Editing a minibinder against a Blastocladiales thioesterase domain-containing protein

A lone tyrosine, with an aromatic ring to pack against and a hydroxyl group to hydrogen bond with, stands out in the site considered here. It belongs to a thioesterase domain-containing protein from Blastocladiales, on a mostly helical surface where leucines and phenylalanines mix with polar and charged residues.

Target sequence: MATTATSALPTALRNLTAAAQRLDFLTLYRQCHRVPFLGPTLFSAFIRYAAPYSASACPRVTQFDLGRCRIELEDRWRLRNPFGSVHALALLNIGELASGMALLSHTQQLGRRAIVTKLSASYHKKARGMVFAECLIPPETVAWLESGEQGAVMVKTELTNLQGELLAVCEAEWTVK

The binder is a 65-residue miniprotein that meets this surface with two helices and a loop near its N-terminus.

Starting design: NPPDEDFPVLLAFSVPFTADLVERKKRRRERGDDDDEELDWLLAVARGVAANGFPPVQEILDELN

Modelled complex:
């Protein structure tokens, strides 16, 4: 029945248990991208599984580092509003996703929990063609996170087109415990 | 093939990911409703993980045999 005579856990099971205690999305992203051929698909599948609504616009995370996330969004017919521009809610969706990925890269490594409590956006130019969302957590926000203080922090994501023109600014309030 | 000790977070995420997908597939088979393209795509991803040297993922997938 049992394949071992002892209560010792197999090495693979012990590694899995330890890894579950340290689960974070940045480390997941980096490990996925070390797997030949499957890396980007693996991370995309995990995001689609874990956050299916957020993945519904088919965003591509193209840069993800500590406190930084860059997302690309292709201008697909399905994402357009009746006036031919990428829908404002699709823009807000990837802005929230970029802010979440960037912030959670810090909070998960600190063992802290965070939840978005407010979303807003300002729209400056019609979005046609590729959209790029970029979030960088500023150093003062990182210092606040590392201090252990609980509360809300505002995280800004800028959305640009291929020419670098500003399309929108997403501001997400994240409550950190 | 990457060993378990080099990919602990990937493995820790892949096991519950695969287990949930296998359970969903079993339930659909039991209902006679085995036509779910997204589920099958995600299962194909899980099979790719197993093929890259993650035995606990393969063990879970074997429940569908």
């Amino acid at each position: 029945m049992a394949t071992t005579a002892t209560s010792a856990l197999p090495t693979a099971l012990r590694n899995l248990t330890a890894a579950a205690q340290r689960l974070d999305f940045l480390t997941l992203y980096r490990q996925c991208h070390r797997v030949p051929f499957l890396g980007p698909t693996l991370f995309s599948a995990f995001i689609r599984y874990a956050a299916p609504y957020s993945a519904s616009a088919c965003p591509r995370v193209t840069q993800f580092d500590l406190g930084r996330c860059r997302i690309e969004l292709e201008d697909r017919w399905r994402l357009r509003n009746p006036f031919g521009s990428v829908h404002a809610l699709a823009l807000l969706n990837i802005g929230e996703l970029a802010s979440g990925m960037a912030l959670l890269s810090h909070t998960q490594q600190l063992g802290r929990r965070a939840i978005v409590t407010k979303l807003s956006a300002s729209y400056h130019k019609k979005a046609r063609g590729m959209v790029f969302a970029e979030c960088l957590i500023p150093p003062e926000t990182v210092a606040w996170l590392e201090s252990g203080e609980q509360g809300a922090v505002m995280v800004k994501t800028e959305l640009t087109n291929l020419q670098g023109e500003l399309l929108a600014v997403c501001e997400a309030e994240w409550t950190v415990k | 093939n990457p060993p378990d000790e080099d990919f602990p977070v990937l493995l820790a995420f892949s096991v519950p990911f695969t287990a949930d997908l296998v359970e969903r597939k079993k339930r659909r088979r039991e209902r006679g409703d085995d036509d779910d393209e997204e589920l099958d795509w995600l299962l194909a991803v899980a099979r790719g993980v197993a093929a890259n040297g993650f035995p606990p993922v393969q063990e879970i997938l074997d429940e569908l045999n």

All the structures here are predicted, and every verdict on binding is computed from them rather than measured. Each step makes one edit to the best design so far and is compared with it.

Q: Binder R24, in the first helix, only grazes target Y49. What does R24L do?

A: It is predicted to impair binding severely, and the starting design stays. The variant has no reliable placement on the target. So faint a contact does not explain the loss, though arginine may matter to the binder's own fold.

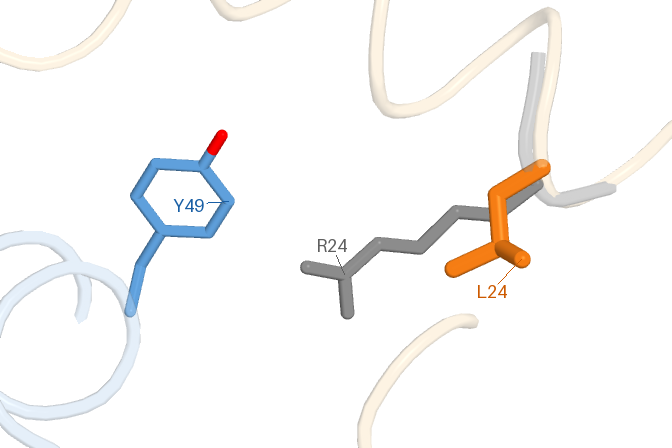
R24L overlaid on the earlier pose near target Y49, with the old side chain gray, the new one orange and the target blue. In every panel, a dashed line is a polar contact in that particular model; the text goes by what most predictions agree on, which may be fewer bonds.

Q: Binder F7, in the N-terminal loop, lies against target Q31 and R34. How does F7N fare?

A: It comes out far behind in the prediction, with no convincing bound arrangement. Although glutamine and arginine are polar, their methylene groups and flat ends make good surfaces for an aromatic ring, and asparagine is probably too small to cover them.

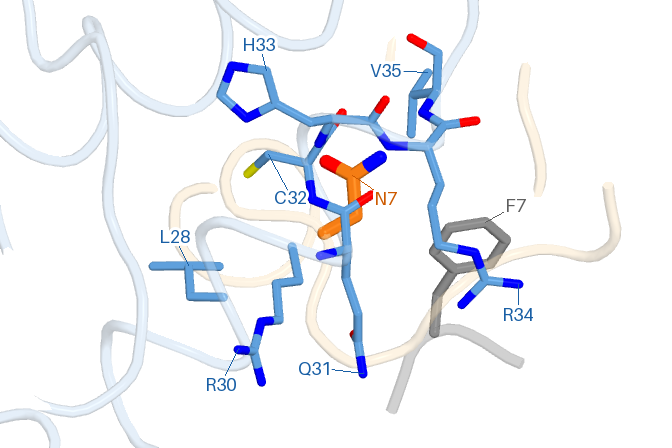
F7N overlaid on the earlier pose, with target residues including Q31, R34 and V35.

Q: Binder D20, in the first helix, both hydrogen bonds to target Y49 and rests against it. What follows from D20I?

A: The edit is predicted to be strongly deleterious, and the binder's position becomes uncertain. Isoleucine could touch a ring, but its side chain cannot accept a hydrogen bond, which may be what this spot requires.

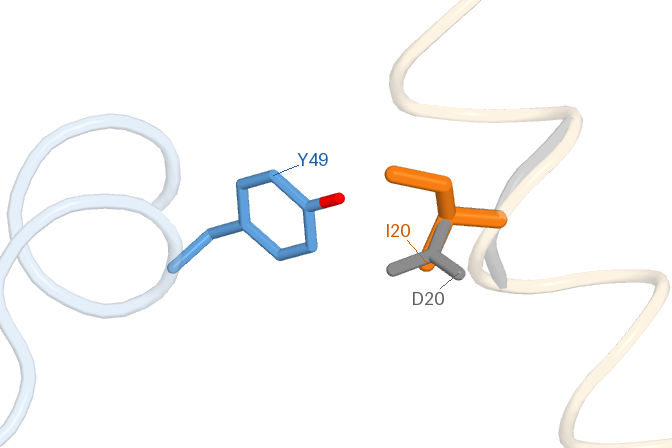
D20I overlaid on the earlier pose beside target Y49.

Q: Back in the loop, binder F7 still spans target Q31 and R34. What happens with F7L?

A: Leucine is predicted to diminish binding, so F7 stays. The setback is smaller than with asparagine, although this complex cannot be modelled with confidence either. Together the two edits suggest that nonpolar character helps here but does not replace a broad, flat ring.

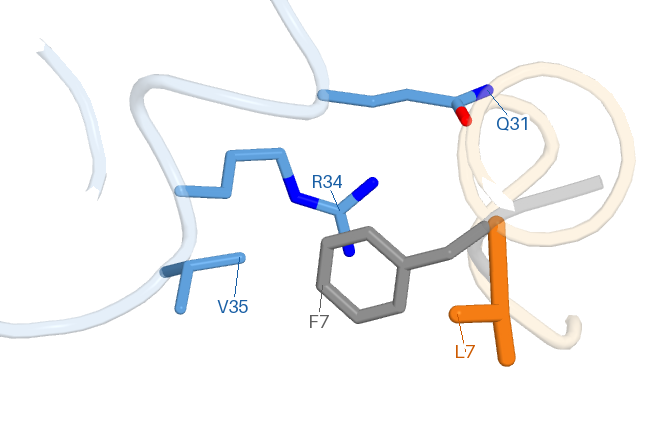
F7L overlaid on the earlier pose near target Q31, R34 and V35.

Q: Binder F17, in the first helix, touches two target aromatics, F46 and Y49. What is the effect of F17M?

A: It is predicted to improve binding, and M17 becomes part of the best design so far. Methionine touches the same two residues, so the contacts alone do not explain the gain. Its flexible, sulfur-containing chain may settle against the rings more easily than a rigid third ring does.

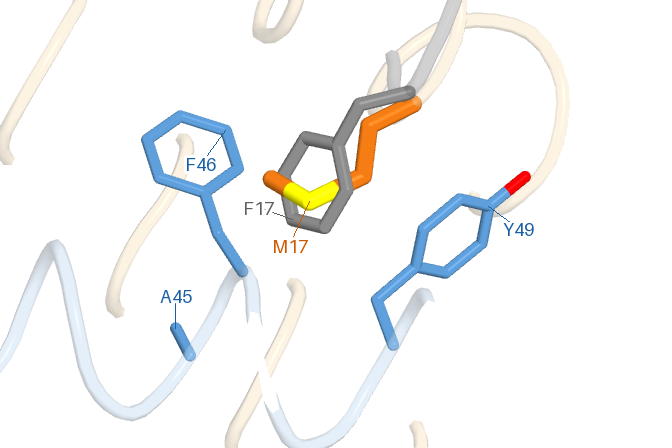
F17M with target A45, F46 and Y49.

Q: One helical turn away, binder F13 sits among target L23, F25, L28 and F46. How does F13N compare?

A: This variant falls far behind in the prediction and finds no dependable position on the target. A small polar amide would probably leave this hydrophobic cluster underfilled while burying groups that prefer water.

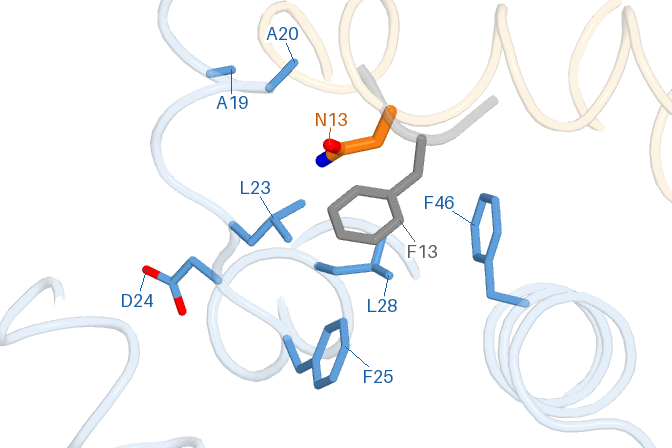
F13N overlaid on the earlier pose, with target residues including L23, F25, L28 and F46.

Q: In the second helix, binder L42 leans on target A45. What does L42V bring?

A: A large loss of binding is predicted, and no trustworthy complex emerges. Valine is shorter and branches next to the backbone, so it may both fall short of the target and make the helix less stable.

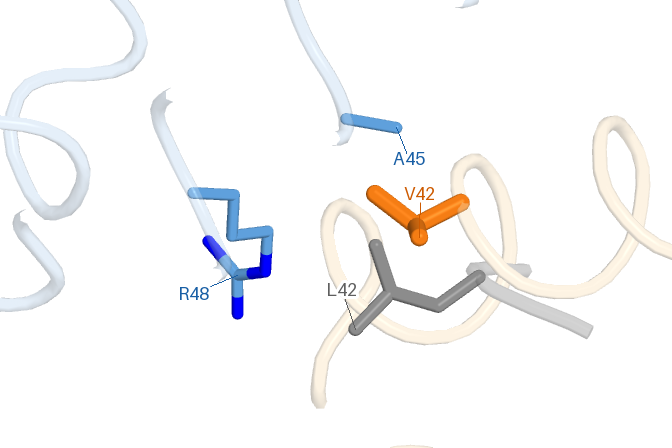
Binder edit L42V with target A45 and R48.

Q: Binder D20 keeps its hydrogen bond and packing with target Y49 in the design carrying M17. Where does D20V land?

A: It lands far behind in the prediction, without a well-defined binding mode. Valine is smaller than isoleucine yet fares similarly, which points toward the missing carboxylate more than toward excess bulk.

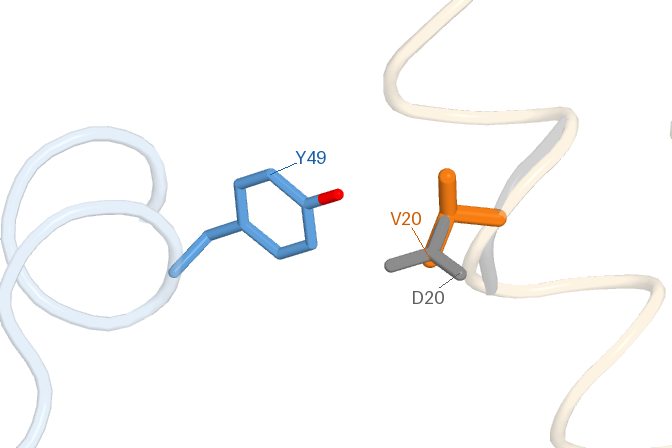
D20V overlaid on the earlier pose beside target Y49.

Q: Binder L42 still rests on target A45. What changes with L42Y?

A: The edit is predicted to be neutral, and leucine is retained. Tyrosine lies against target R48 and Y49 instead of A45. Elsewhere, binder L10 picks up packing with target Q31 and C32 but leaves target L42, and binder S14 meets target F46. Binder E38 loses its salt bridge to target R48, and binder W41 loses touch with target T41. These gains and losses may cancel. Taken with the valine result, this suggests that the position needs reach more than one exact shape.

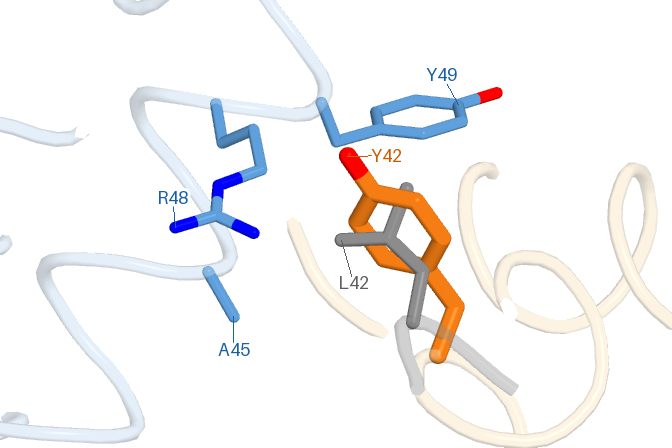
Binder edit L42Y with target A45, R48 and Y49.

Q: Further along the second helix, binder N52 contacts target V35. What comes of N52L?

A: Predicted binding is about unchanged, so N52 stays. Leucine also contacts V35, but binder L10 and V49 both lose target L42, and binder V15 loses target L16. Any benefit from pairing two nonpolar side chains may be offset by looser packing elsewhere.

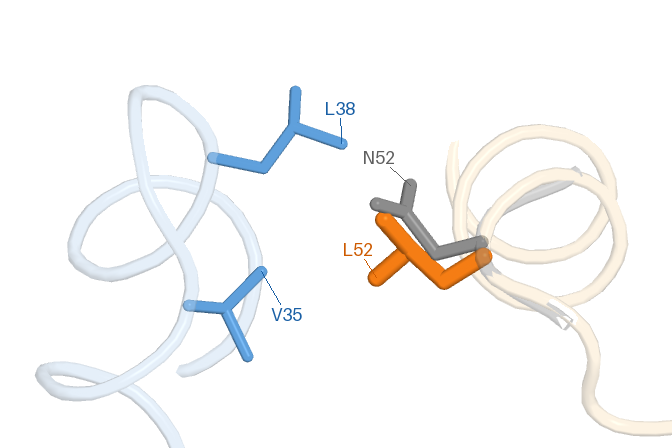
N52L near target V35 and L38, with the old binder overlaid on the new pose.

Q: Consider again binder D20, the hydrogen-bonding partner of target Y49. What does D20P do?

A: Proline is predicted to diminish binding sharply, leaving the docking uncertain. It lacks a backbone NH and may distort the helix. However, isoleucine, valine and proline all remove the side-chain hydrogen bond, so that loss is the simplest shared explanation.

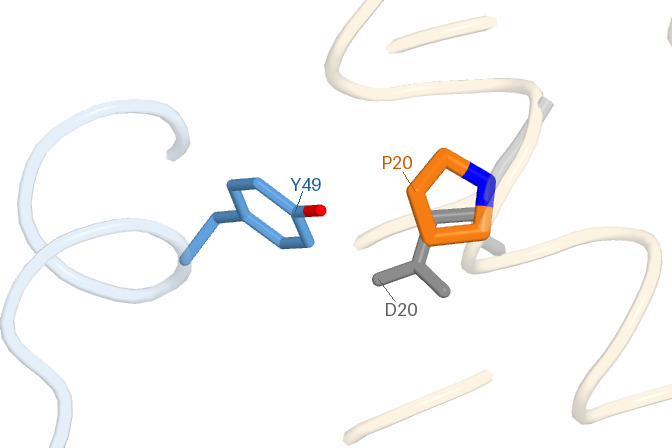
D20P overlaid on the earlier pose beside target Y49.

Q: Binder S14, in the first helix, makes only glancing contact with target F46. How does S14A turn out?

A: It is predicted to boost binding greatly, and A14 joins M17 in the best design so far. Alanine now nestles against F46. Binder L10 trades its contact with that ring for packing with target Q31 and C32, and binder F54 reaches target V35. Removing a hydroxyl probably suits the nonpolar ring, and alanine's preference for helices may also steady this face of the binder.

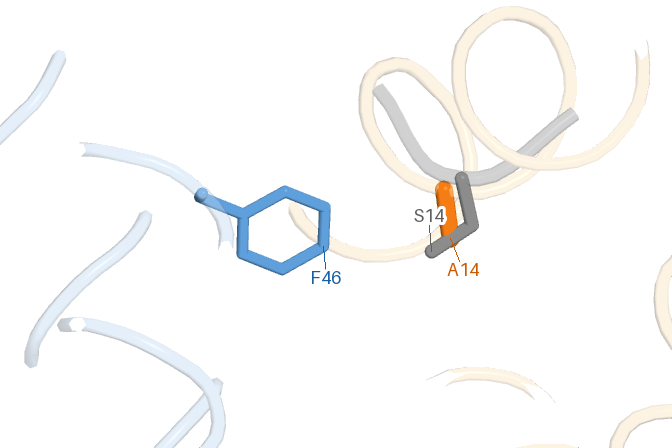
S14A with target F46.

Q: Binder L10, in the first helix, makes a backbone hydrogen bond to target Q31 and fits against target Q31, C32 and L42. What is the result of L10K?

A: Lysine is predicted to be highly deleterious, and the bound structure can no longer be assigned with confidence. It could in principle keep the backbone bond, so the likelier problem is a positive charge placed in largely nonpolar surroundings.

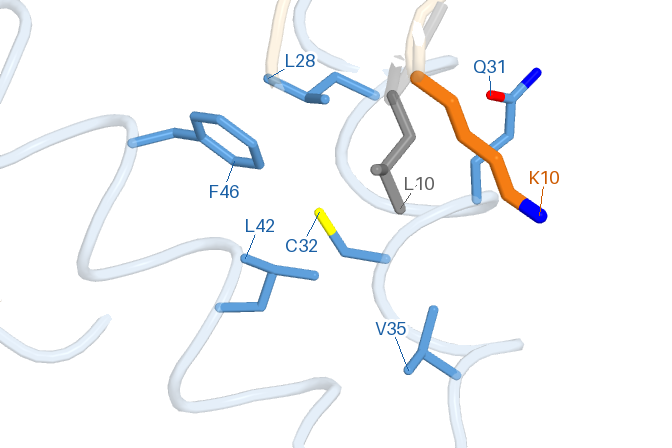
L10K overlaid on the earlier pose, with target residues including Q31, C32, L42 and F46.

Q: Binder D4, in the N-terminal loop, has no lasting contact with the target. How does D4S fare?

A: The two designs come out level in the prediction, and D4 is kept. Serine finds no consistent partner either, although binder F13 gains contact with target L23. This position probably lies too far toward the margin for the swap to matter.

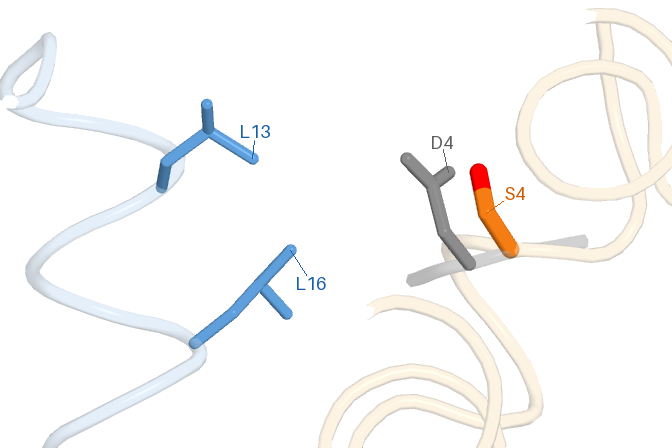
D4S with target L13 and L16.

Q: Binder V49, in the second helix, sits against target L42. What happens with V49L?

A: It comes out ahead in the prediction and is carried forward. Leucine keeps the contact with target L42, while binder L10 gains target L28 and F46 and gives up target C32. The longer side chain may fill the space better and favor the helix, letting nearby packing adjust.

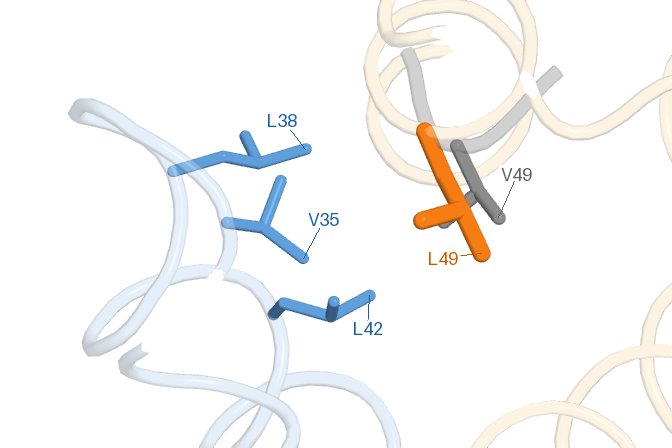
V49L with target V35, L38 and L42.

The best design overall carries F17M, S14A and V49L. It comes out far ahead of the starting design in the prediction, and its interface is modelled with confidence.

Final design: NPPDEDFPVLLAFAVPMTADLVERKKRRRERGDDDDEELDWLLAVARGLAANGFPPVQEILDELN

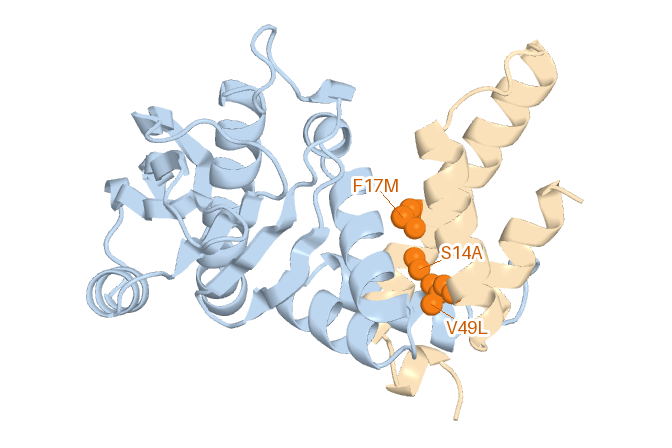
The whole final complex, with the target pale blue, the binder pale orange and the side chains changed by S14A, F17M and V49L as orange spheres.

The predictions favor a binder that covers the target's hydrophobic patch around L28, L42 and F46 with well-fitted nonpolar side chains. On the binder's first helix, that means leucine at 10, a large hydrophobic ring at 13, alanine rather than serine at 14, and methionine rather than phenylalanine at 17. On the second helix, leucine is preferred to valine at both 42 and 49, and tyrosine is tolerated at 42. Binder W41 and V45 add packing, and binder E38 pairs with target R48, though none of these three is tested by an edit.

Around that patch, the predictions favor an aromatic ring at binder position 7 against target Q31 and R34, and an aspartate at binder position 20 to hydrogen bond with target Y49. They also favor keeping binder R24, for reasons its contacts do not reveal, while binder positions 4 and 52 tolerate the swaps tried. The changes to avoid are polar or charged side chains in the hydrophobic center, the loss of the ring at 7, a shorter side chain at 42, and nonpolar replacements for binder D20 or R24.